Student: What surface does this nanobody cover on its target, the plasmid stabilization system protein from an unclassified Parcubacteria group organism?

The target sequence is: MAKWTIILSPLAIGHFNDLQPKQRQIIAHAIDRMHDNPFIGDVKALQGKEWKGRYRKRVGRFRIIFIPYQKILHIKISAIVMRSEQTYW

The starting nanobody is: QVQLVESGGGLVQAGGSLRLSCAASRRTLDYYTVAWFRQAPGKEREFVAKINSIGGSTTYGDSVKGRFTISRDKGKNTVYLQMDSLKPEDTAVYYCAAIFLGGDRTDPDSYDYWGQGTQVTVSS

The two are predicted to dock like this:
């Protein structure tokens, strides 16, 4: 079974720290499952040249923005944002 | 990348106690699940105990349950393994390992970061 190593950007760490406790647990559970497979669930590739190679995983009201590096089985989480903040990123 | 350094190993008589420390640097352990594994000569690494990243729940291997206690001191960025009622069978190199968030993982291959290990020897 493939295992993915997960790294959060400094920005994503900040977003994660700012979550309320109940939301943090939900997001943490979702991220933990990405160790096994980041593409399970509501996942779509982001469109546009500036977003090439980036994906978003929807978890409740939040999106997890990430970049999978398939050759080394690494996932870089670049942001964790509410959907109402989509234009913010 | 988090760096881990174990300490506190040594020689102890059966029935005695030791406390191992796993100190982290370069990154906080706040969102890491931290586990202890041990390896006796000629054997595979065996899961000993873990403390989860969120909620702080603990899980113990069957051979150490009731005798060992894992804990976390966030202020010192350190995880401890208190080992009581030690037996000769506990003799091994003890390794501290960490993974970001990895809540239910007791398999060594799941852990991304490892210390170099500390020797614990329990004499009869």
């Amino acid at each position: 079974m493939a295992k993915w190593t997960i790294i959060l950007s400094p920005l994503a760490i900040g977003h994660f720290n700012d979550l309320q406790p109940k939301q943090r647990q939900i997001i943490a559970h979702a991220i933990d499952r990405m160790h096994d497979n980041p593409f399970i669930g509501d996942v779509k590739a982001l469109q546009g040249k500036e977003w090439k190679g980036r994906y978003r995983k929807r978890v409740g009201r939040f999106r997890i923005i990430f970049i999978p590096y398939q050759k080394i089985l690494h996932i870089k989480i670049s942001a964790i944002v509410m959907r109402s903040e989509q234009t913010y990123w | 990348q988090v760096q881990l350094v174990e300490s506190g190993g040594g020689l102890v008589q059966a029935g005695g106690s030791l406390r191992l420390s796993c100190a982290a640097s370069r990154r906080t352990l706040d969102y890491y699940t931290v586990a202890w594994f041990r390896q006796a000569p000629g054997k595979e690494r065996e899961f000993v105990a873990k403390i989860n990243s969120i909620g702080g729940s603990t899980t113990y291997g069957d051979s150490v349950k009731g005798r060992f206690t894992i804990s976390r001191d966030k202020g010192k960025n350190t995880v401890y393994l208190q080992m009581d009622s030690l037996k000769p069978e506990d003799t091994a190199v003890y390794y501290c390992a960490a993974i970001f968030l990895g809540g239910d993982r007791t398999d060594p291959d799941s852990y991304d970061y490892w210390g170099q290990g500390t020797q614990v020897t329990v004499s009869s």

Tutor: It covers a strand around target T5 to L8 and helical stretches that include F16, N17 and A28 to D36. Numbering runs sequentially along each chain, without an antibody scheme. All structures and outcomes here are computed predictions, with no binding measurements behind them.

Student: What happens with G103→A and S110→D, both in the binder's CDR3?

Tutor: Predicted affinity is much higher, and this becomes the working design. Binder S110 only grazes target K3, whereas the negative D110 forms a salt bridge with it. A103 keeps the backbone hydrogen bond to target D32, and binder G102 gains one too. The charge pairing plausibly helps, but neither swap is tested alone.

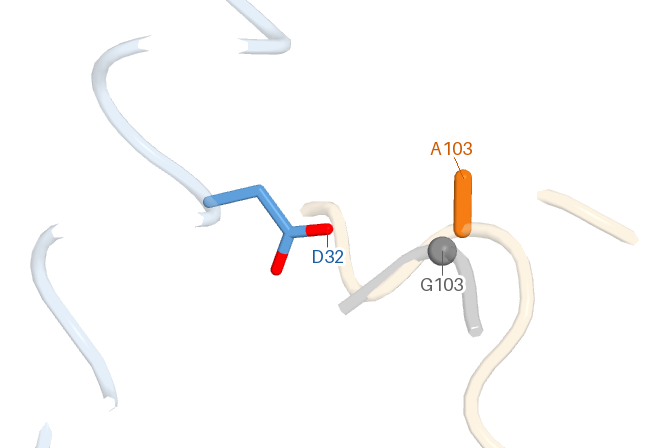
G103→A beside target D32, with the old side chain gray, the new one orange and target residues blue. Only one of the repeated predictions is pictured each time, with dashes for its possible hydrogen bonds; the description keeps to bonds found in a majority of the models.

Student: And Y31→T, in CDR1?

Tutor: It ranks far lower than the working design. Binder Y31 rests against target F16 and hydrogen-bonds to N17; with threonine, the binder has no reliable placement. Threonine keeps a hydroxyl but probably lacks the reach and ring surface for both jobs.

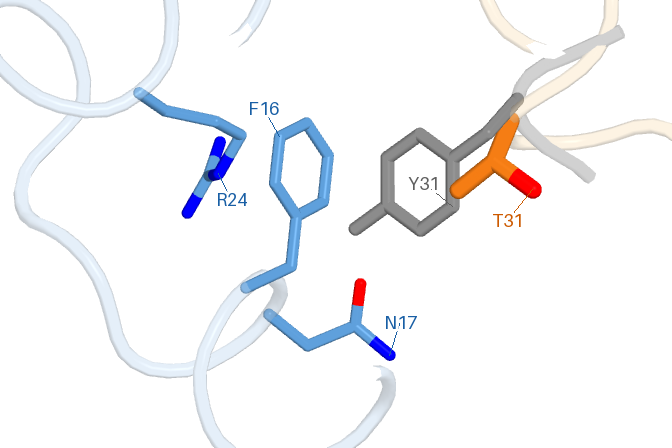
Y31→T with target F16, N17 and R24.

Student: How about R27→A in CDR1 with I54→V in CDR2?

Tutor: Together they are predicted to destabilize the complex greatly. Binder R27 brushes target I7 and L8, and I54 brushes F16 and A28. Neither smaller replacement holds a consistent contact, and this design cannot tell us which loss matters.

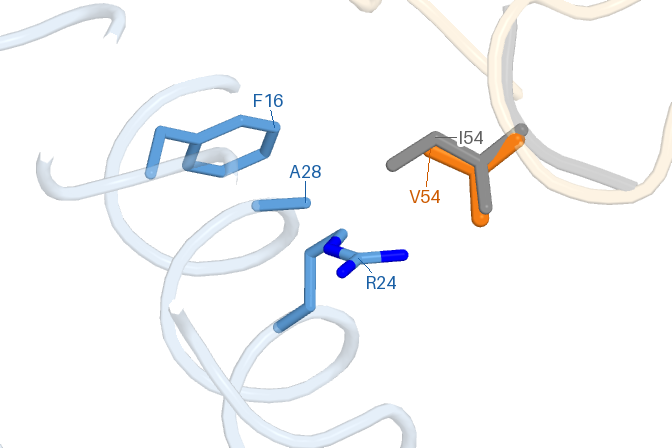
I54→V with target F16, R24 and A28.

Student: What does G102→R do in CDR3?

Tutor: Predicted affinity is much lower. The glycine's backbone hydrogen-bonds to target D32, and with arginine the docking becomes uncertain. A positive charge looks attractive near D32 and D36, but the loop may need glycine's small size or backbone freedom.

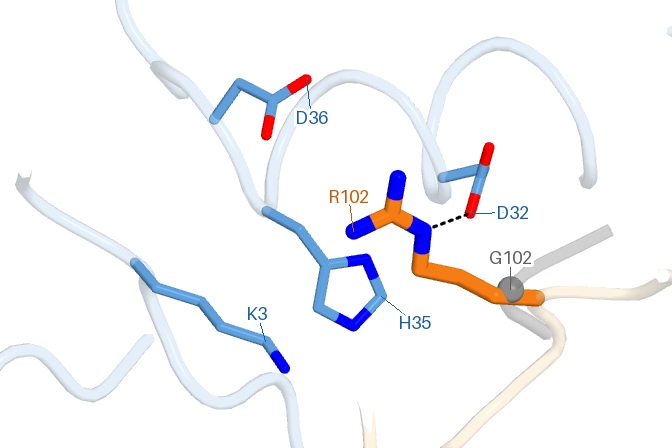
G102→R with target K3, D32, H35 and D36.

Student: Suppose CDR3 takes R105→G and D112→M.

Tutor: That design ranks far lower and has no dependable pose. Binder R105, though near the like charge of target K3, forms salt bridges with D32 and D36 and a hydrogen bond to the D32 backbone. Binder D112 lies against target T5 and hydrogen-bonds to it. Neither new side chain can supply those polar bonds, though the two effects cannot be separated.

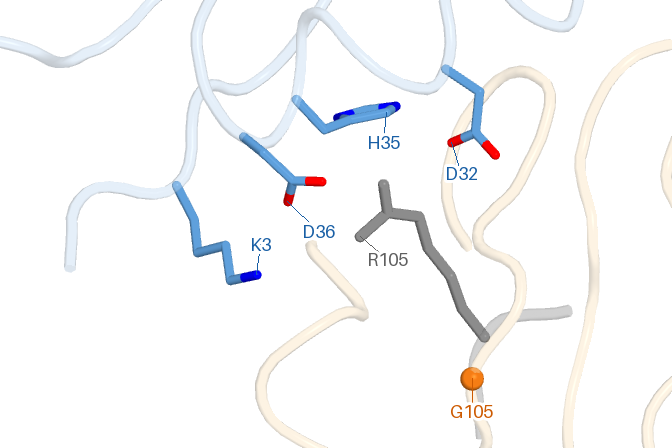
R105→G laid onto the earlier design's pose, with target K3, D32, H35 and D36.

Student: What about Y31→N in CDR1 with L101→Y in CDR3?

Tutor: The pair is predicted to destabilize the complex severely, leaving its arrangement unclear. Asparagine can hydrogen-bond but has no ring to lay on target F16. Binder L101 nestles against target A28 and I31, where a larger, more polar tyrosine may fit poorly. Either swap could be responsible.

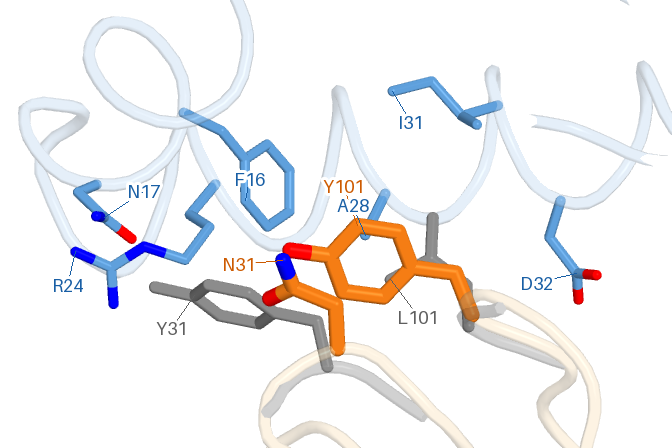
L101→Y and Y31→N laid onto the earlier design's pose, with target F16, N17, R24, A28, I31 and D32.

Student: And Y31→E on its own?

Tutor: Again predicted affinity is far lower, with no convincing pose. Glutamate could accept a hydrogen bond from target N17, but it offers F16 a charge in place of a ring. All three replacements lack that ring, which suggests that polar groups alone are insufficient here.

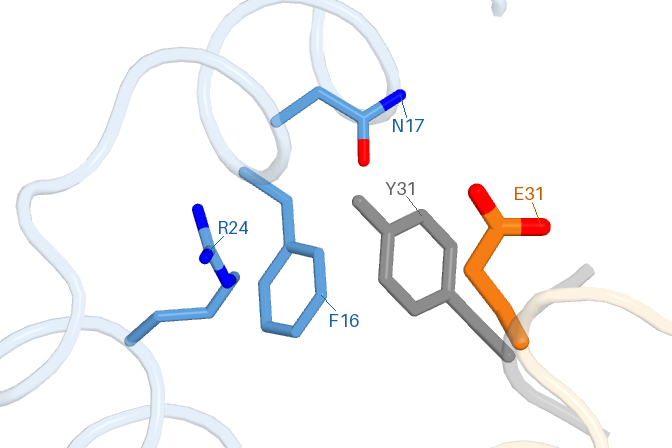
Y31→E with target F16, N17 and R24.

Student: How does I99→T fare in CDR3?

Tutor: It ranks much lower. Binder I99 presses against target H35, while the threonine version finds no trustworthy position. Threonine is similarly branched but shorter and more polar, so it probably covers the histidine ring less well.

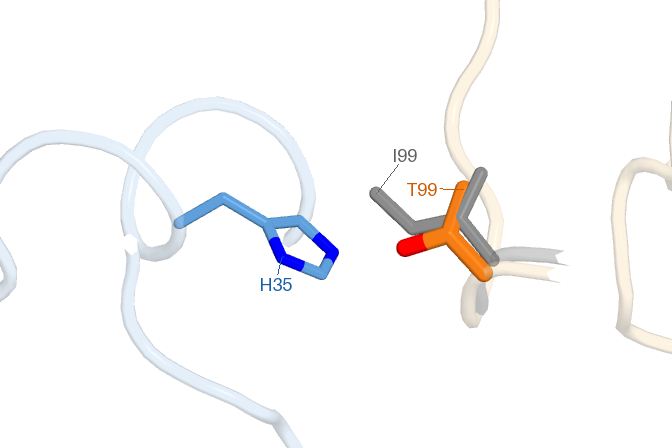
I99→T with target H35.

Student: What if I54→V is made alone?

Tutor: Predicted affinity is far lower even with binder R27 intact. Isoleucine's light touch on target F16 and A28 disappears with valine, which is one carbon shorter. Reach may matter, although such faint contacts hardly explain so large an effect.

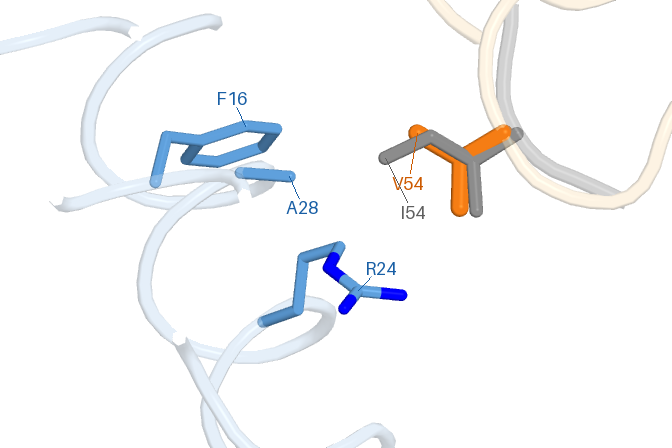
I54→V with target F16, R24 and A28.

Student: What comes of F100→W with D110→W in CDR3?

Tutor: They are predicted to destabilize the complex strongly, and no clear pose emerges. Binder F100 sits among the hydrophobic target residues I6, L8 and I31, with its backbone hydrogen-bonded to H35. Tryptophan may be too bulky there, while at 110 it removes the charge that pairs with target K3. Either or both could matter.

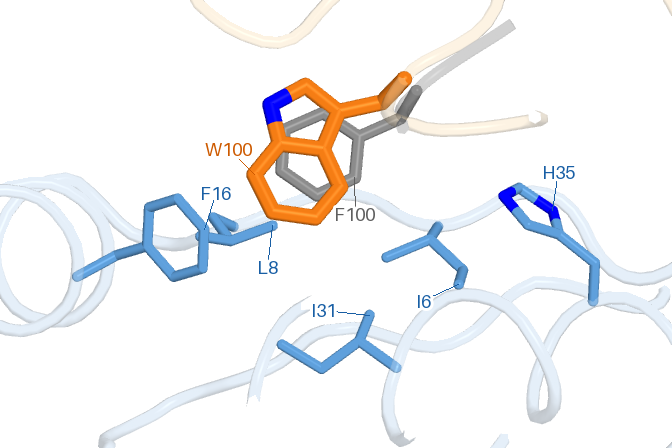
F100→W with target I6, L8, F16, I31 and H35.

Student: And I99→V with Y113→R, also in CDR3?

Tutor: This design ranks far lower, with its placement in doubt. Valine, like threonine, shortens the side chain that meets target H35. Binder Y113 only skims target T5, but arginine there loses a ring and adds a charge, so valine cannot be singled out.

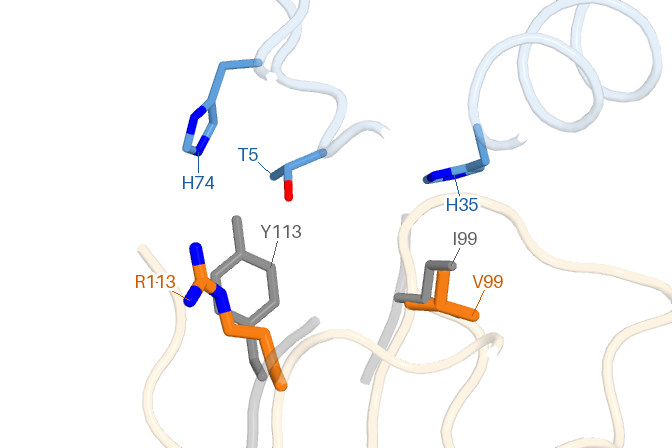
I99→V and Y113→R with target T5, H35 and H74.

Student: What about S57→T in CDR2 and D104→G in CDR3?

Tutor: Predicted affinity is essentially unchanged, so the working design stays. Neither position holds a lasting target contact before or after, which may explain the tolerance.

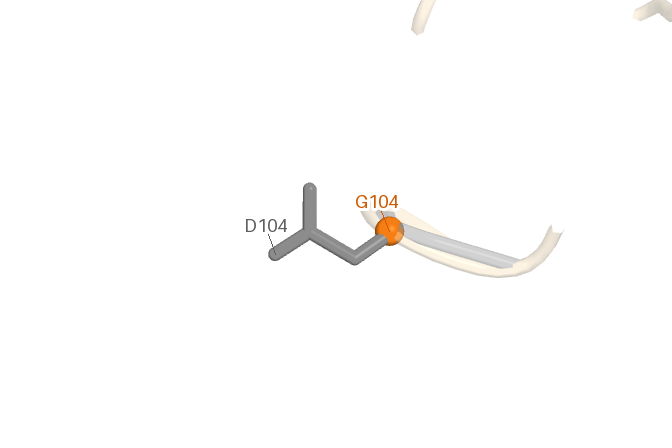
D104→G, with no target residue close enough to draw.

Student: How does S53→G in CDR2 turn out?

Tutor: It ranks higher and becomes the working design. Neither serine nor glycine contacts the target consistently, but contacts shift elsewhere. Binder D112 takes over the salt bridge to target K3, D110 makes a backbone hydrogen bond with K3 instead, and R105 no longer sits near that like charge. Glycine may let the binder settle differently, though that link is an inference.

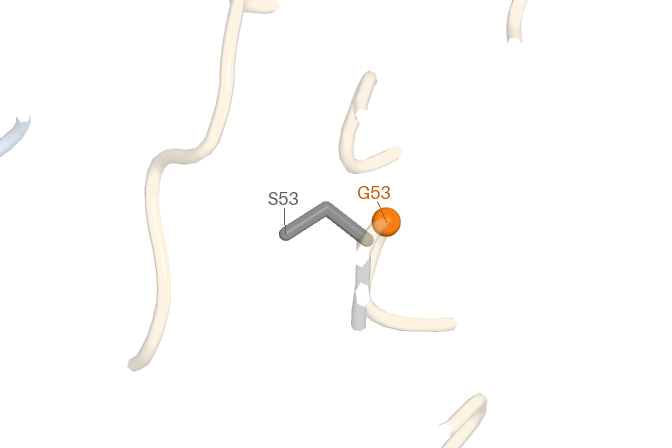
S53→G, with no target residue close enough to draw.

Student: What does F100→Y do in CDR3?

Tutor: Predicted affinity is much lower, and the pose becomes unreliable. In the working design, F100 lies against target L8 and I31 and keeps its backbone bond to H35. Tyrosine adds only a hydroxyl, which may lack room or a polar partner there. Tryptophan, tried in a pair, is also larger and carries a polar group.

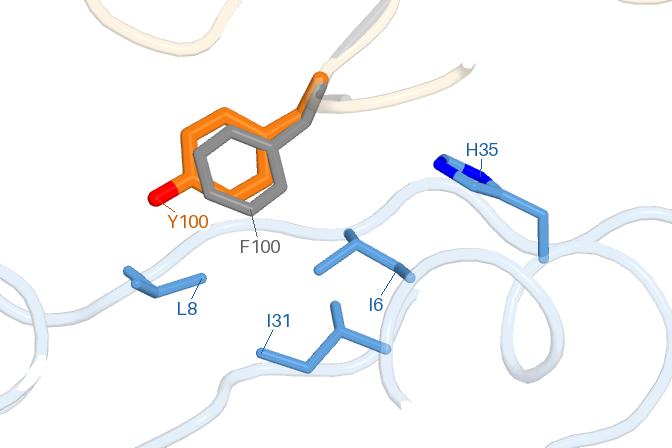
F100→Y laid onto the earlier design's pose, with target I6, L8, I31 and H35.

Student: And D104→S with D107→E in CDR3?

Tutor: These are predicted to stabilize the complex, and both carry into the working design. Neither position has a regular target contact, old or new, so the contacts do not explain the gain. Loop shape or charge could contribute, but since D104→G with S57→T makes little difference, simply removing that aspartate may not be enough.

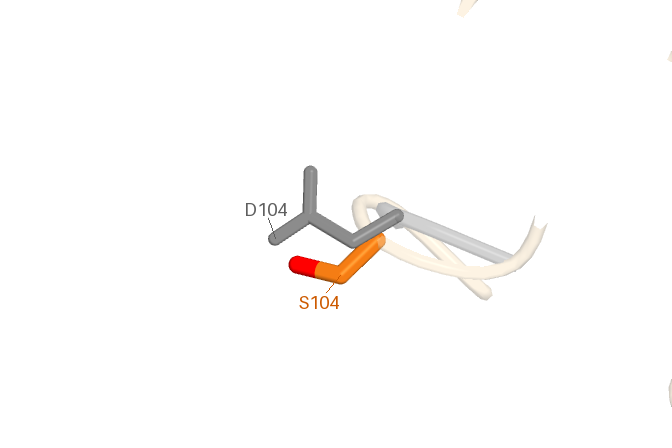
D104→S, with no target residue close enough to draw.

Student: What about I54→G in CDR2 with R105→K in CDR3?

Tutor: The design ranks far lower, and it docks differently. Binder I54, by now resting on target F16 and R24, gives way to a glycine with no steady contact. Lysine keeps the positive charge, yet loses arginine's bonds to target D32 and D36 and only grazes Q25. Arginine's broad, flat tip may bridge two aspartates better, but the loss at 54 could also drive the move.

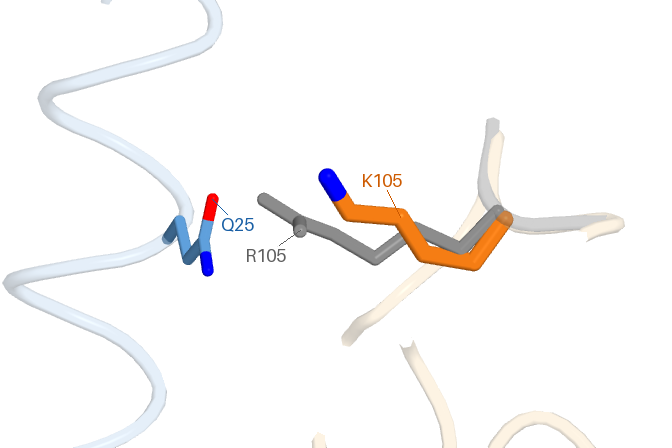
R105→K, with the old binder laid onto the new pose and target Q25 drawn.

Student: Which design is best overall?

Tutor: The one carrying S53→G, G103→A, D104→S, D107→E and S110→D. It ranks far higher than the start, though confidence in its predicted interface is only moderate.

Its sequence is: QVQLVESGGGLVQAGGSLRLSCAASRRTLDYYTVAWFRQAPGKEREFVAKINGIGGSTTYGDSVKGRFTISRDKGKNTVYLQMDSLKPEDTAVYYCAAIFLGASRTEPDDYDYWGQGTQVTVSS

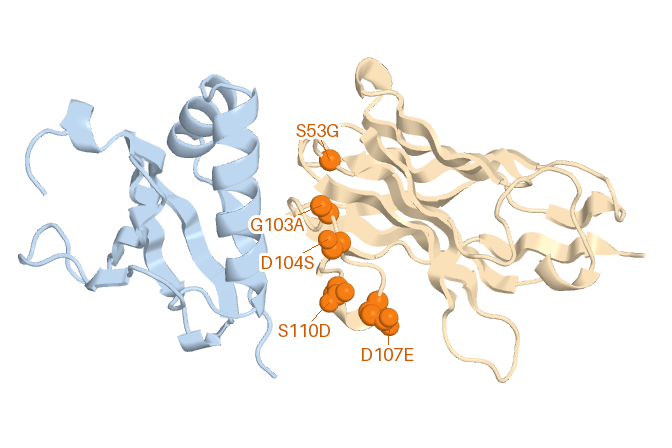
The whole final complex, with the target pale blue, the binder pale orange and side chains that differ from the start as orange spheres.

Student: So what does this target want from a binder?

Tutor: The predictions favor closely fitted hydrophobic side chains flanked by complementary charges. On the binder, that means tyrosine at 31 for target F16 and N17, isoleucine at 54 for F16 and R24, isoleucine at 99 for H35, and phenylalanine at 100 for L8 and I31. Glycine at 102 lets the backbone meet target D32.

With evidence only from paired swaps and contacts, they also favor leucine at 101 against target A28 and I31, arginine at 105 for D32 and D36, and aspartates at 110 and 112 toward K3 and T5.

They argue against removing the ring at 31, shortening 54 or 99, adding bulk or polarity at 100, and placing a large side chain at 102. Even conservative swaps can be costly at these contacts, while positions away from the target, such as 53, 104 and 107, leave more room to explore.